# An antibody Fv against elongation factor Tu

The target is elongation factor Tu from Paenibacillaceae, or possibly a single domain of this protein, which delivers aminoacyl-tRNA to the ribosome.

Target sequence: MFELEVKDVFKITGRGYVIAGEITESGAILRNGDTLVNKEDREQKIEVNSIEMLNYGSASRKLNHIGFLTDISDEAAKALVGKRLCKK

The site is a charged target loop running from K39 through E40, D41 and R42 to E43, with K45 and K88 nearby. The binder is an antibody Fv, numbered sequentially along each chain.

Starting heavy and light chains: VH: EVQLVESGGGLVQPGGSLRLSCAASGFTFSDYYMSWVRQAPGKGPEWVANISQSGTKKHYVDSVKGRFTISRDNAKNSLYLQMNSLRAEDTAVYYCARLDDDLDALDYWGQGTLVTVSS VL: DIQMTQSPSSLSASVGDRVTVTCRASEFIDDDLNWYQQKPGKAPKVLIYAASNLHSGVPSRFSGSGSGTDFTLTISSLQPEDFATYYCQQMDSSPYTFGQGTKLEIK

Predicted complex (target, then binder):
């Protein structure tokens, strides 16, 4: 099972949101086209449109972090901060 | 041992109300989504409602929206279904079921409680 | 709503037979398909989850296969206790619909 804890979200004008988070379970690999599910709302499905490289300026603290682009509303994106997303 | 025990079923007239209860034991109740599933005589099961671990997310089959309310009390390890404006087509055995998010399945069911809606 | 269609509606078989039951979803559900067994007067019991995984304590003669829209439950050597009604259920999206059932009877 793959699990991600969302730490931040970034709006990319004309493209949607980058969901950035910490990998908390890495039993499966996240890929473009995967669907993630909110652990607190199983009806909320988040599409992984594109895996995004997170540039922090210092790489050592980011080994277990990942980002992905998705097309969701401003409200939905903000509500994801602190949530856990999983791939079955 | 996981146990789910339903109660509160009975005979009721159309337009009436009933409240079903489900007592849970043998697992950490607050860690699981819970479901109500019903089965009319001679028919297959029909999912009725889900409720999230904290009770903040609720979903219903369209035929019961506005009439039924799922709720839970995690301190009492209890799941509830408030059924209002009952109709003949609501006649069924009602099951309490645990949804295991890791399996994505209803892995334990109670014995059911019969609700009969008839004049 | 995602409709789940089971085939056959009923089946007669003998102890020791290999039995297959099929389930078709009206929409793509990936592997979000469960199989349940129900005996008269009892609640359904989960056999298979995520199309192909045996639930704990389920005999290895049961197996599931398929993905997308077409799924199969197989019993490799039928036992007397396997005569029951079998239901598939999709868990992809609400409402989480069940098939109409396949009744497996003793010949």
């Amino acid at each position: 099972m793959f699990e991600l804890e969302v730490k931040d979200v970034f709006k990319i004008t004309g493209r949607g949101y980058v969901i950035a988070g910490e990998i908390t379970e890495s039993g499966a690999i996240l890929r473009n086209g995967d669907t993630l599910v909110n652990k607190e709302d199983r009806e909320q499905k988040i599409e992984v449109n594109s895996i995004e490289m997170l540039n922090y300026g210092s790489a050592s603290r980011k080994l277990n972090h990942i980002g992905f682009l998705t097309d969701i509303s401003d409200e939905a994106a903000k509500a994801l901060v602190g949530k856990r997303l999983c791939k079955k | 041992e996981v146990q789910l025990v339903e109660s509160g079923g009975g005979l009721v007239q159309p337009g009436g109300s009933l409240r079903l209860s489900c007592a849970a034991s043998g697992f950490t109740f607050s860690d699981y989504y819970m479901s109500w599933v019903r089965q009319a005589p001679g028919k297959g099961p029909e999912w009725v409602a889900n409720i999230s671990q904290s009770g903040t997310k609720k979903h219903y089959v369209d035929s019961v929206k506005g009439r039924f309310t799922i709720s839970r009390d995690n301190a009492k390890n209890s799941l509830y279904l408030q059924m209002n404006s009952l109709r003949a087509e609501d006649t069924a055995v009602y099951y309490c079921a645990r949804l295991d998010d890791d399996l994505d399945a209803l892995d334990y069911w109670g014995q059911g409680t019969l609700v009969t809606v008839s004049s | 709503d995602i409709q789940m269609t089971q085939s056959p509606s009923s089946l007669s078989a003998s102890v020791g037979d290999r039995v297959t039951v099929t389930c078709r979803a009206s929409e793509f559900i990936d592997d979000d398909l469960n199989w349940y067994q129900q005996k008269p007067g009892k609640a359904p019991k989960v056999l298979i989850y995520a199309a192909s995984n045996l639930h704990s304590g389920v005999p290895s003669r049961f197996s599931g296969s398929g993905s997308g829209t077409d799924f199969t439950l197989t019993i490799s050597s039928l036992q007397p206790e396997d005569f029951a009604t079998y239901y598939c259920q999709q868990m992809d999206s609400s409402p989480y619909t069940f098939g109409q059932g396949t009744k497996l009877e003793i010949k």

Every structure and binding outcome here is a computed prediction, not a measurement. Each mutant is made from the running best, initially the starting design, and compared with it.

## The contacts around target R42

What does heavy-chain L99Y + light-chain S94N do to predicted binding?

Result: Essentially nothing, so neither edit is kept. Heavy-chain L99 rests against target R42, and light-chain S94 hydrogen-bonds to target E43. The mutant's position on the target is uncertain, so contacts cannot explain the tie.

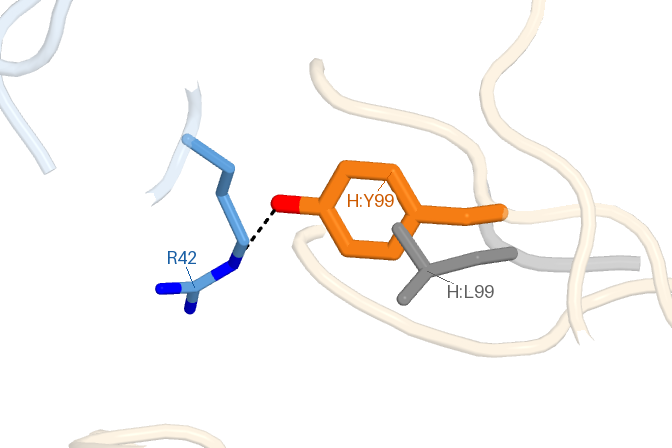
Heavy-chain L99Y beside target R42, with the old side chain in gray, the new one in orange and target residues in blue. Here and below, any dashes link polar atoms that lie close in one sampled model; the text goes by what most predictions agree on, which may be fewer bonds.

Is heavy-chain Y33R + light-chain Y96I predicted to be a better binder than the running best?

Result: No, a poorer one. Heavy-chain Y33 lies against target R42 and hydrogen-bonds to its backbone, while light-chain Y96 hydrogen-bonds to R42 and E43. The new contacts are unclear, but arginine may be repelled by R42, and isoleucine has no hydrogen-bonding side chain.

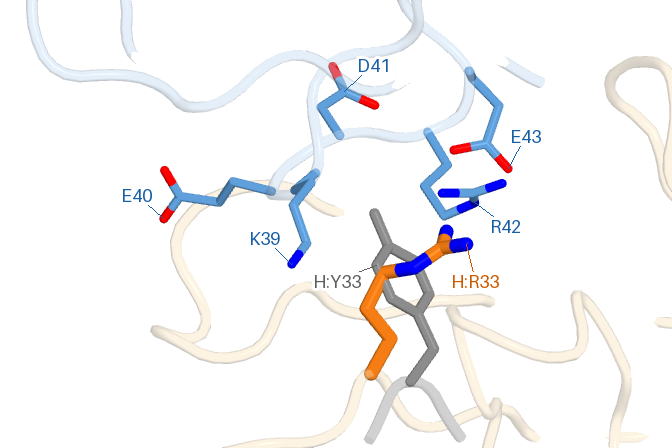
Heavy-chain Y33R with the target loop from K39 to E43.

What would you expect heavy-chain Y33F + light-chain D32N to do to binding strength?

Result: Probably weaken it. Phenylalanine keeps the ring of Y33 without its hydroxyl, and asparagine removes the charge that pairs light-chain D32 with target K88. No reliable placement emerges, and either loss could be responsible.

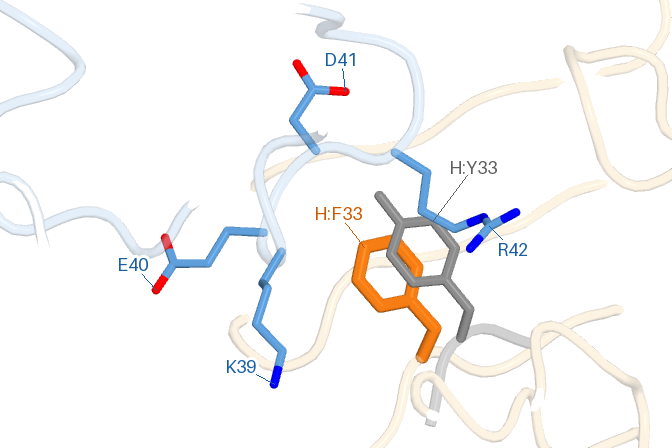
Heavy-chain Y33F with target K39, E40, D41 and R42.

How does heavy-chain D104Q + light-chain S94F affect complex formation?

Result: Complex formation is predicted to be disfavoured. Heavy-chain D104 forms salt bridges with target R42 and K88, which neutral glutamine cannot do. Phenylalanine also replaces the small hydrogen-bond partner of target E43 with a bulky ring. Both are plausible costs, though the mutant's geometry is unresolved.

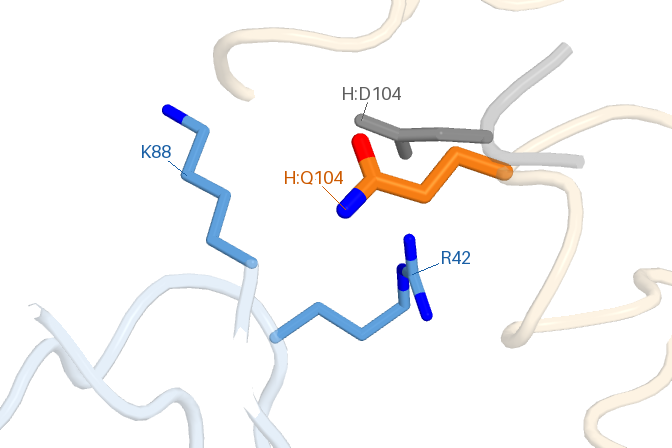
Heavy-chain D104Q with target R42 and K88.

Does heavy-chain Y33E + light-chain Y96N make the association less stable?

Result: Yes, it is predicted to be less stable. The two tyrosines that meet target R42 give way to smaller polar residues, and no dependable arrangement is found. Glutamate might complement R42, but it lacks the ring and would sit near the acidic target residues E40 and D41.

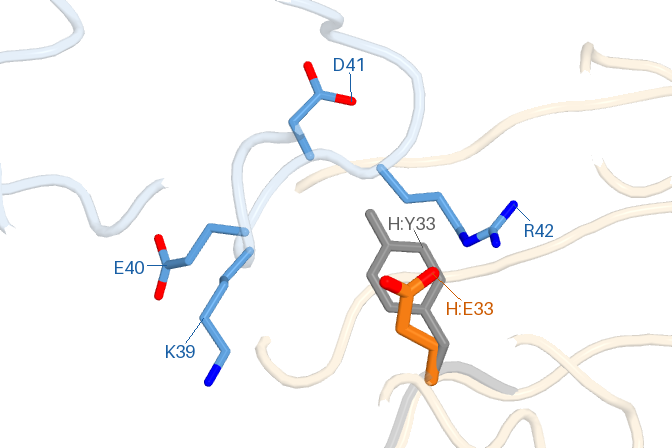
Heavy-chain Y33E, laid onto the earlier design's pose, with target K39, E40, D41 and R42.

What happens to predicted binding with heavy-chain D104L + light-chain D92N?

Result: It is impaired. Heavy-chain D104 pairs with target R42 and K88, and light-chain D92 meets target K45 through a salt bridge and a backbone hydrogen bond. The new contacts are unknown, but removing two acids that face basic residues may cost electrostatic attraction.

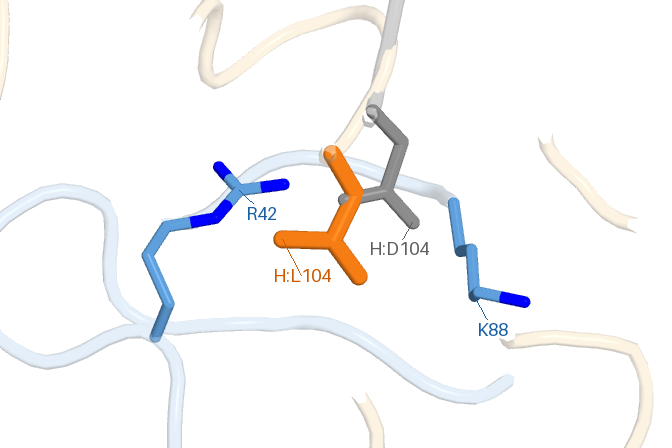
Heavy-chain D104L with target R42 and K88.

## Light-chain CDR3 and the surrounding positions

Should heavy-chain L99P + light-chain S93D bind better than the running best?

Result: No, it is predicted to bind less well. Heavy-chain L99 touches target R42, whereas light-chain S93 has no consistent partner. The mutant cannot be placed with confidence. Proline may distort heavy-chain CDR3, or the added acid may sit poorly near target E43.

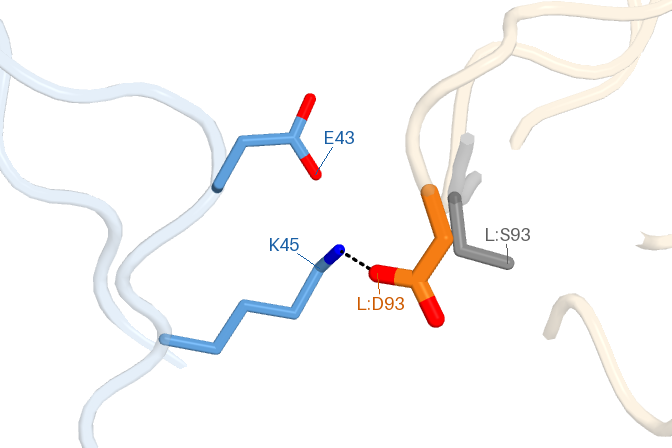
Light-chain S93D with target E43 and K45.

What effect on binding strength is expected from heavy-chain K57A + light-chain S94P?

Result: Probably a weakening. Alanine removes most of the side chain that lies against target D41, and proline removes the hydroxyl facing target E43. Both edits could loosen the hold on the loop's acids, although no trustworthy structure shows this.

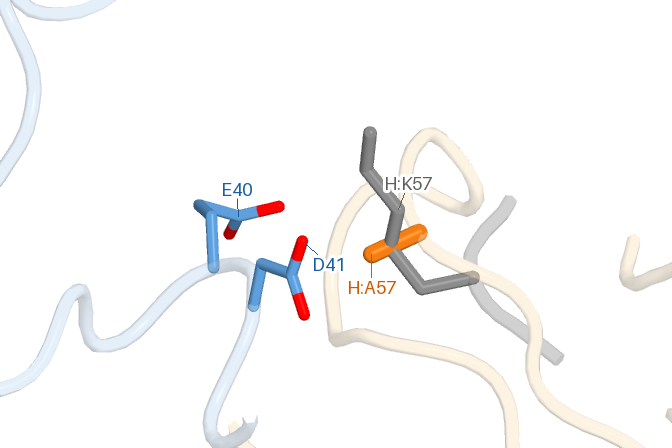
Heavy-chain K57A with target E40 and D41.

What does heavy-chain S30G + light-chain S93T mean for complex formation?

Result: It is predicted to be about unaffected, and the starting design remains the running best. Neither serine has a lasting target contact. Glycine adds none and threonine only grazes target K45, which fits two positions at the margin of the interface.

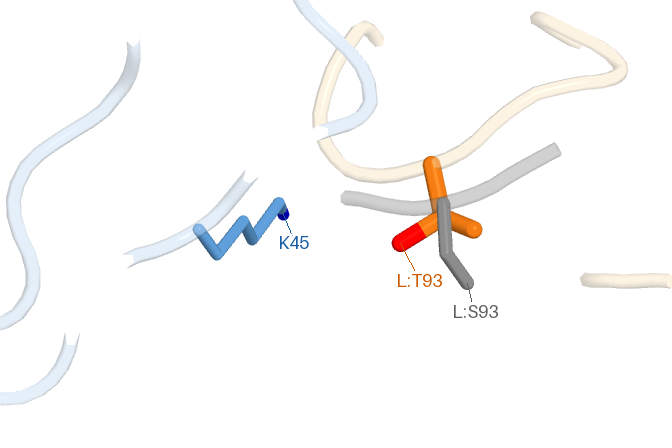
Light-chain S93T beside target K45.

## The CDR3 loops and their heavy-chain neighbours

Is the association less stable with heavy-chain H59Y + heavy-chain D101F?

Result: No, it is predicted to be more stable, and this mutant becomes the running best. Y59 keeps the histidine's contact with target E43 and adds a hydrogen bond to target D41. Position 101 trades a salt bridge with target R42 for a ring lying against target V37, K39, R42 and C86.

Heavy-chain Y33 also gains hydrogen bonds to the backbone of target K39 and D41, while heavy-chain L99 loses touch with R42. Covering nonpolar surface, including the carbon stems of lysine and arginine, may be worth more than the lost charge pair, but the two edits share the credit.

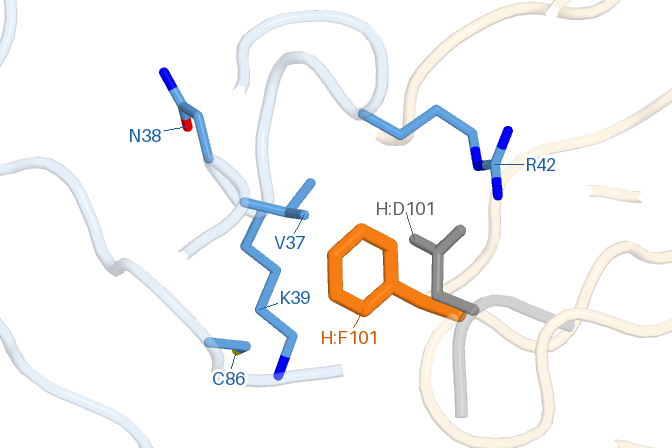
Heavy-chain D101F with target V37, N38, K39, R42 and C86.

How does heavy-chain F101P + light-chain D92E change predicted binding?

Result: It impairs it. Proline removes the ring covering target V37 and C86 and constrains the loop. Glutamate lengthens a residue whose contact with target K45 now runs through a backbone hydrogen bond. Losing the ring seems the likelier cause, though the mutant's placement is too uncertain to tell.

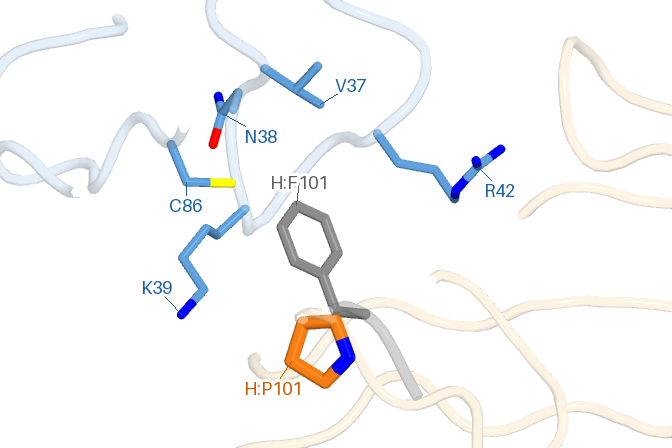
Heavy-chain F101P with target V37, N38, K39, R42 and C86.

Is light-chain D92Q + light-chain Y96D predicted to bind better than the running best?

Result: Yes, far better, and both edits are carried forward. Q92 preserves the backbone hydrogen bond to target K45. D96 exchanges the tyrosine's packing on target R42 and its hydrogen bonds to R42 and E43 for a salt bridge with R42, although it comes close to the like charge of E43.

Heavy-chain L99 regains contact with R42, and heavy-chain F101 reaches target N38. A new acidic partner for R42 is a plausible source of the gain, but neither edit is tested alone.

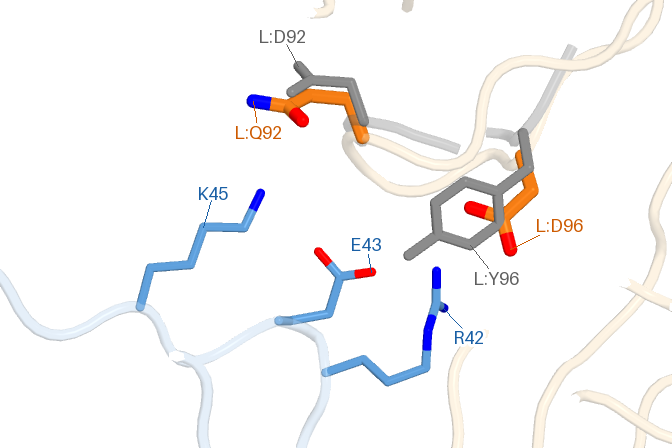
Light-chain Y96D and D92Q with target R42, E43 and K45.

What should heavy-chain Y33F + heavy-chain F101V do to the strength of binding?

Result: It is expected to weaken it greatly. Y33 now hydrogen-bonds to the target backbone from K39 through R42, and F101 spreads across target V37, N38, K39, R42, C86 and K88. The mutant has no well-defined pose, but it lacks the tyrosine hydroxyl, and valine is probably too small to cover that surface.

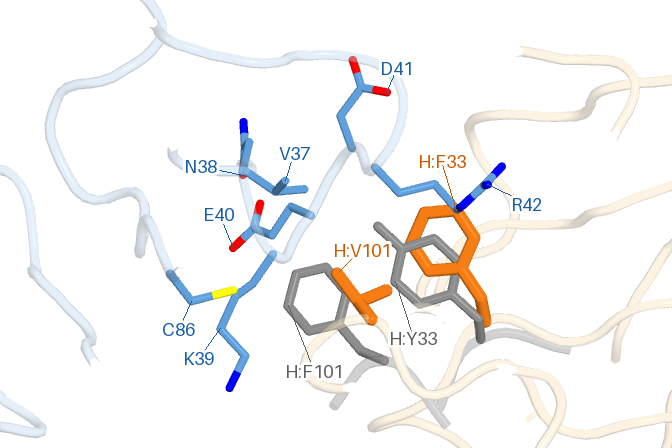
Heavy-chain Y33F and F101V with target V37 through R42 and C86.

How does complex formation fare with heavy-chain K57F + heavy-chain F101L?

Result: It is predicted to be strongly disfavoured. The lysine beside target D41 loses its charge, and the flat ring at 101 becomes a branched chain. The new contacts are unresolved. Hydrophobicity alone may not suffice at 101, though K57F could also account for the drop.

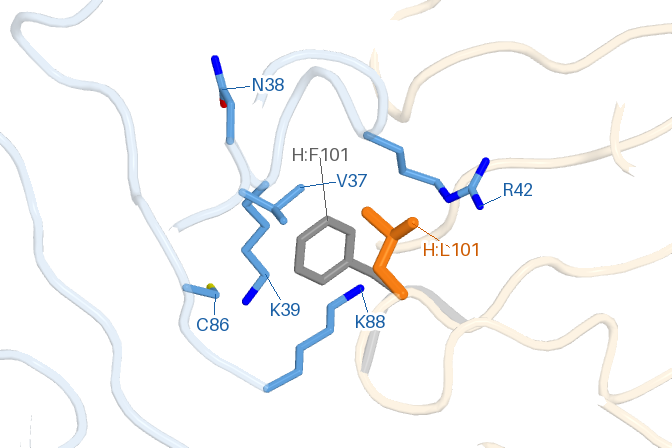
Heavy-chain F101L, laid onto the earlier design's pose, with target V37, N38, K39, R42, C86 and K88.

## The heavy-chain loops from target E40 to K88

Does heavy-chain S52N + heavy-chain S54K destabilise the association?

Result: No, it is predicted to be more stable, and this mutant becomes the running best. S52 only brushes target E40, and S54 has no regular partner. N52 now hydrogen-bonds to the backbone of E40, while K54 lies along that glutamate and forms a salt bridge with it.

The longer side chains seem to engage an acid that the serines could hardly reach. The close approach of light-chain D96 to target E43 also disappears.

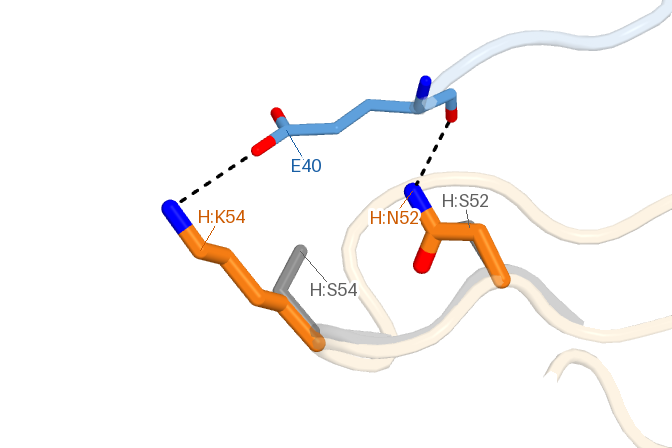
Heavy-chain S52N and S54K beside target E40.

What is the predicted effect of heavy-chain Y33K + heavy-chain K57A on binding?

Result: It is severely impaired. Y33 packs against target E40 and R42 while hydrogen-bonding along the loop's backbone, and K57 has a salt bridge with target D41. No convincing placement is found. A flexible lysine probably cannot stand in for the ring, and alanine cannot pair with D41.

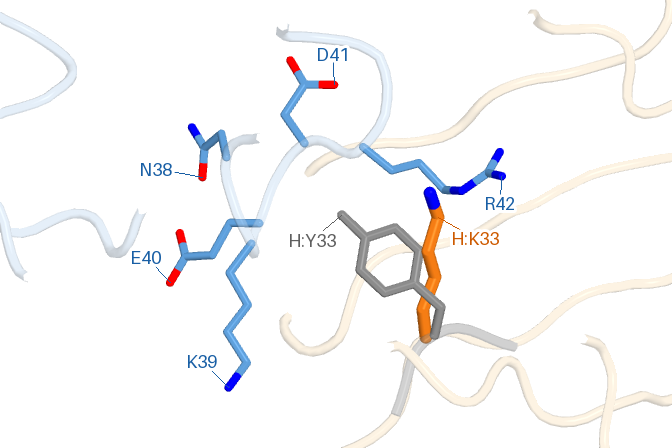
Heavy-chain Y33K, laid onto the earlier design's pose, with target N38 through R42.

Is heavy-chain D102T + heavy-chain D104E predicted to outperform the running best?

Result: No, it is predicted to be a poorer binder. T102 touches target M1 as the aspartate does. E104 keeps the salt bridge with target K88 but loses the one with R42. Heavy-chain F101 also loses its packing and backbone hydrogen bond with K88, although light-chain D32 gains a salt bridge there. Glutamate's extra length may spoil the fit between the two basic residues.

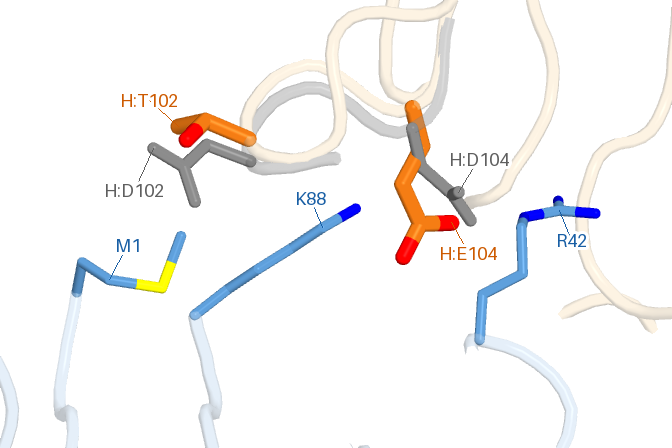
Heavy-chain D104E and D102T with target M1, R42 and K88.

## The whole interface

The overall best design carries heavy-chain S52N + S54K + H59Y + D101F and light-chain D92Q + Y96D. It is predicted to bind far better than the starting design, with moderate confidence in the modelled interface.

Final sequences: VH: EVQLVESGGGLVQPGGSLRLSCAASGFTFSDYYMSWVRQAPGKGPEWVANINQKGTKKYYVDSVKGRFTISRDNAKNSLYLQMNSLRAEDTAVYYCARLDFDLDALDYWGQGTLVTVSS VL: DIQMTQSPSSLSASVGDRVTVTCRASEFIDDDLNWYQQKPGKAPKVLIYAASNLHSGVPSRFSGSGSGTDFTLTISSLQPEDFATYYCQQMQSSPDTFGQGTKLEIK

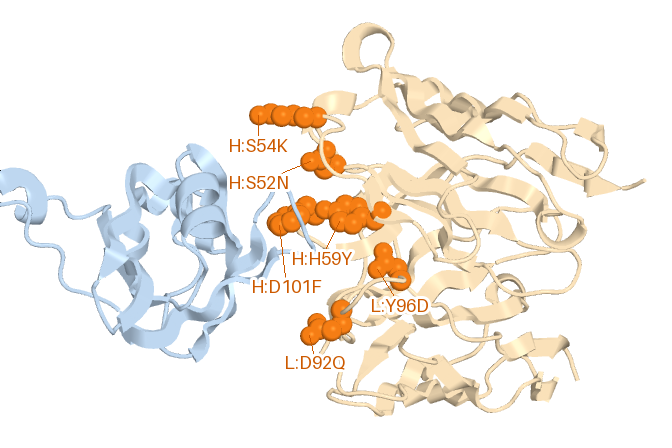
The whole final complex, with the target in pale blue, the binder in pale orange and side chains that differ from the start as orange spheres.

What does this target want from a binder?

The predictions favor surrounding target R42 with both charge and packing: aspartates at heavy-chain 104 and light-chain 96, and heavy-chain Y33, L99 and F101 against its side chain. Tyrosine at 33 also holds the loop's backbone, and phenylalanine at 101 covers the patch around target V37 and C86.

For the target's acids, they favor lysines and hydrogen-bond donors: heavy-chain N52 and K54 at E40, heavy-chain K57 and Y59 at D41, and light-chain S94 at E43. Light-chain 92 holds target K45 through a backbone hydrogen bond and can be a neutral glutamine.

Because edits come in pairs, individual effects remain inferences. Still, the predictions argue against replacing heavy-chain Y33, shrinking F101, removing the charge of K57, neutralising or lengthening D104, and putting proline into either CDR3 loop.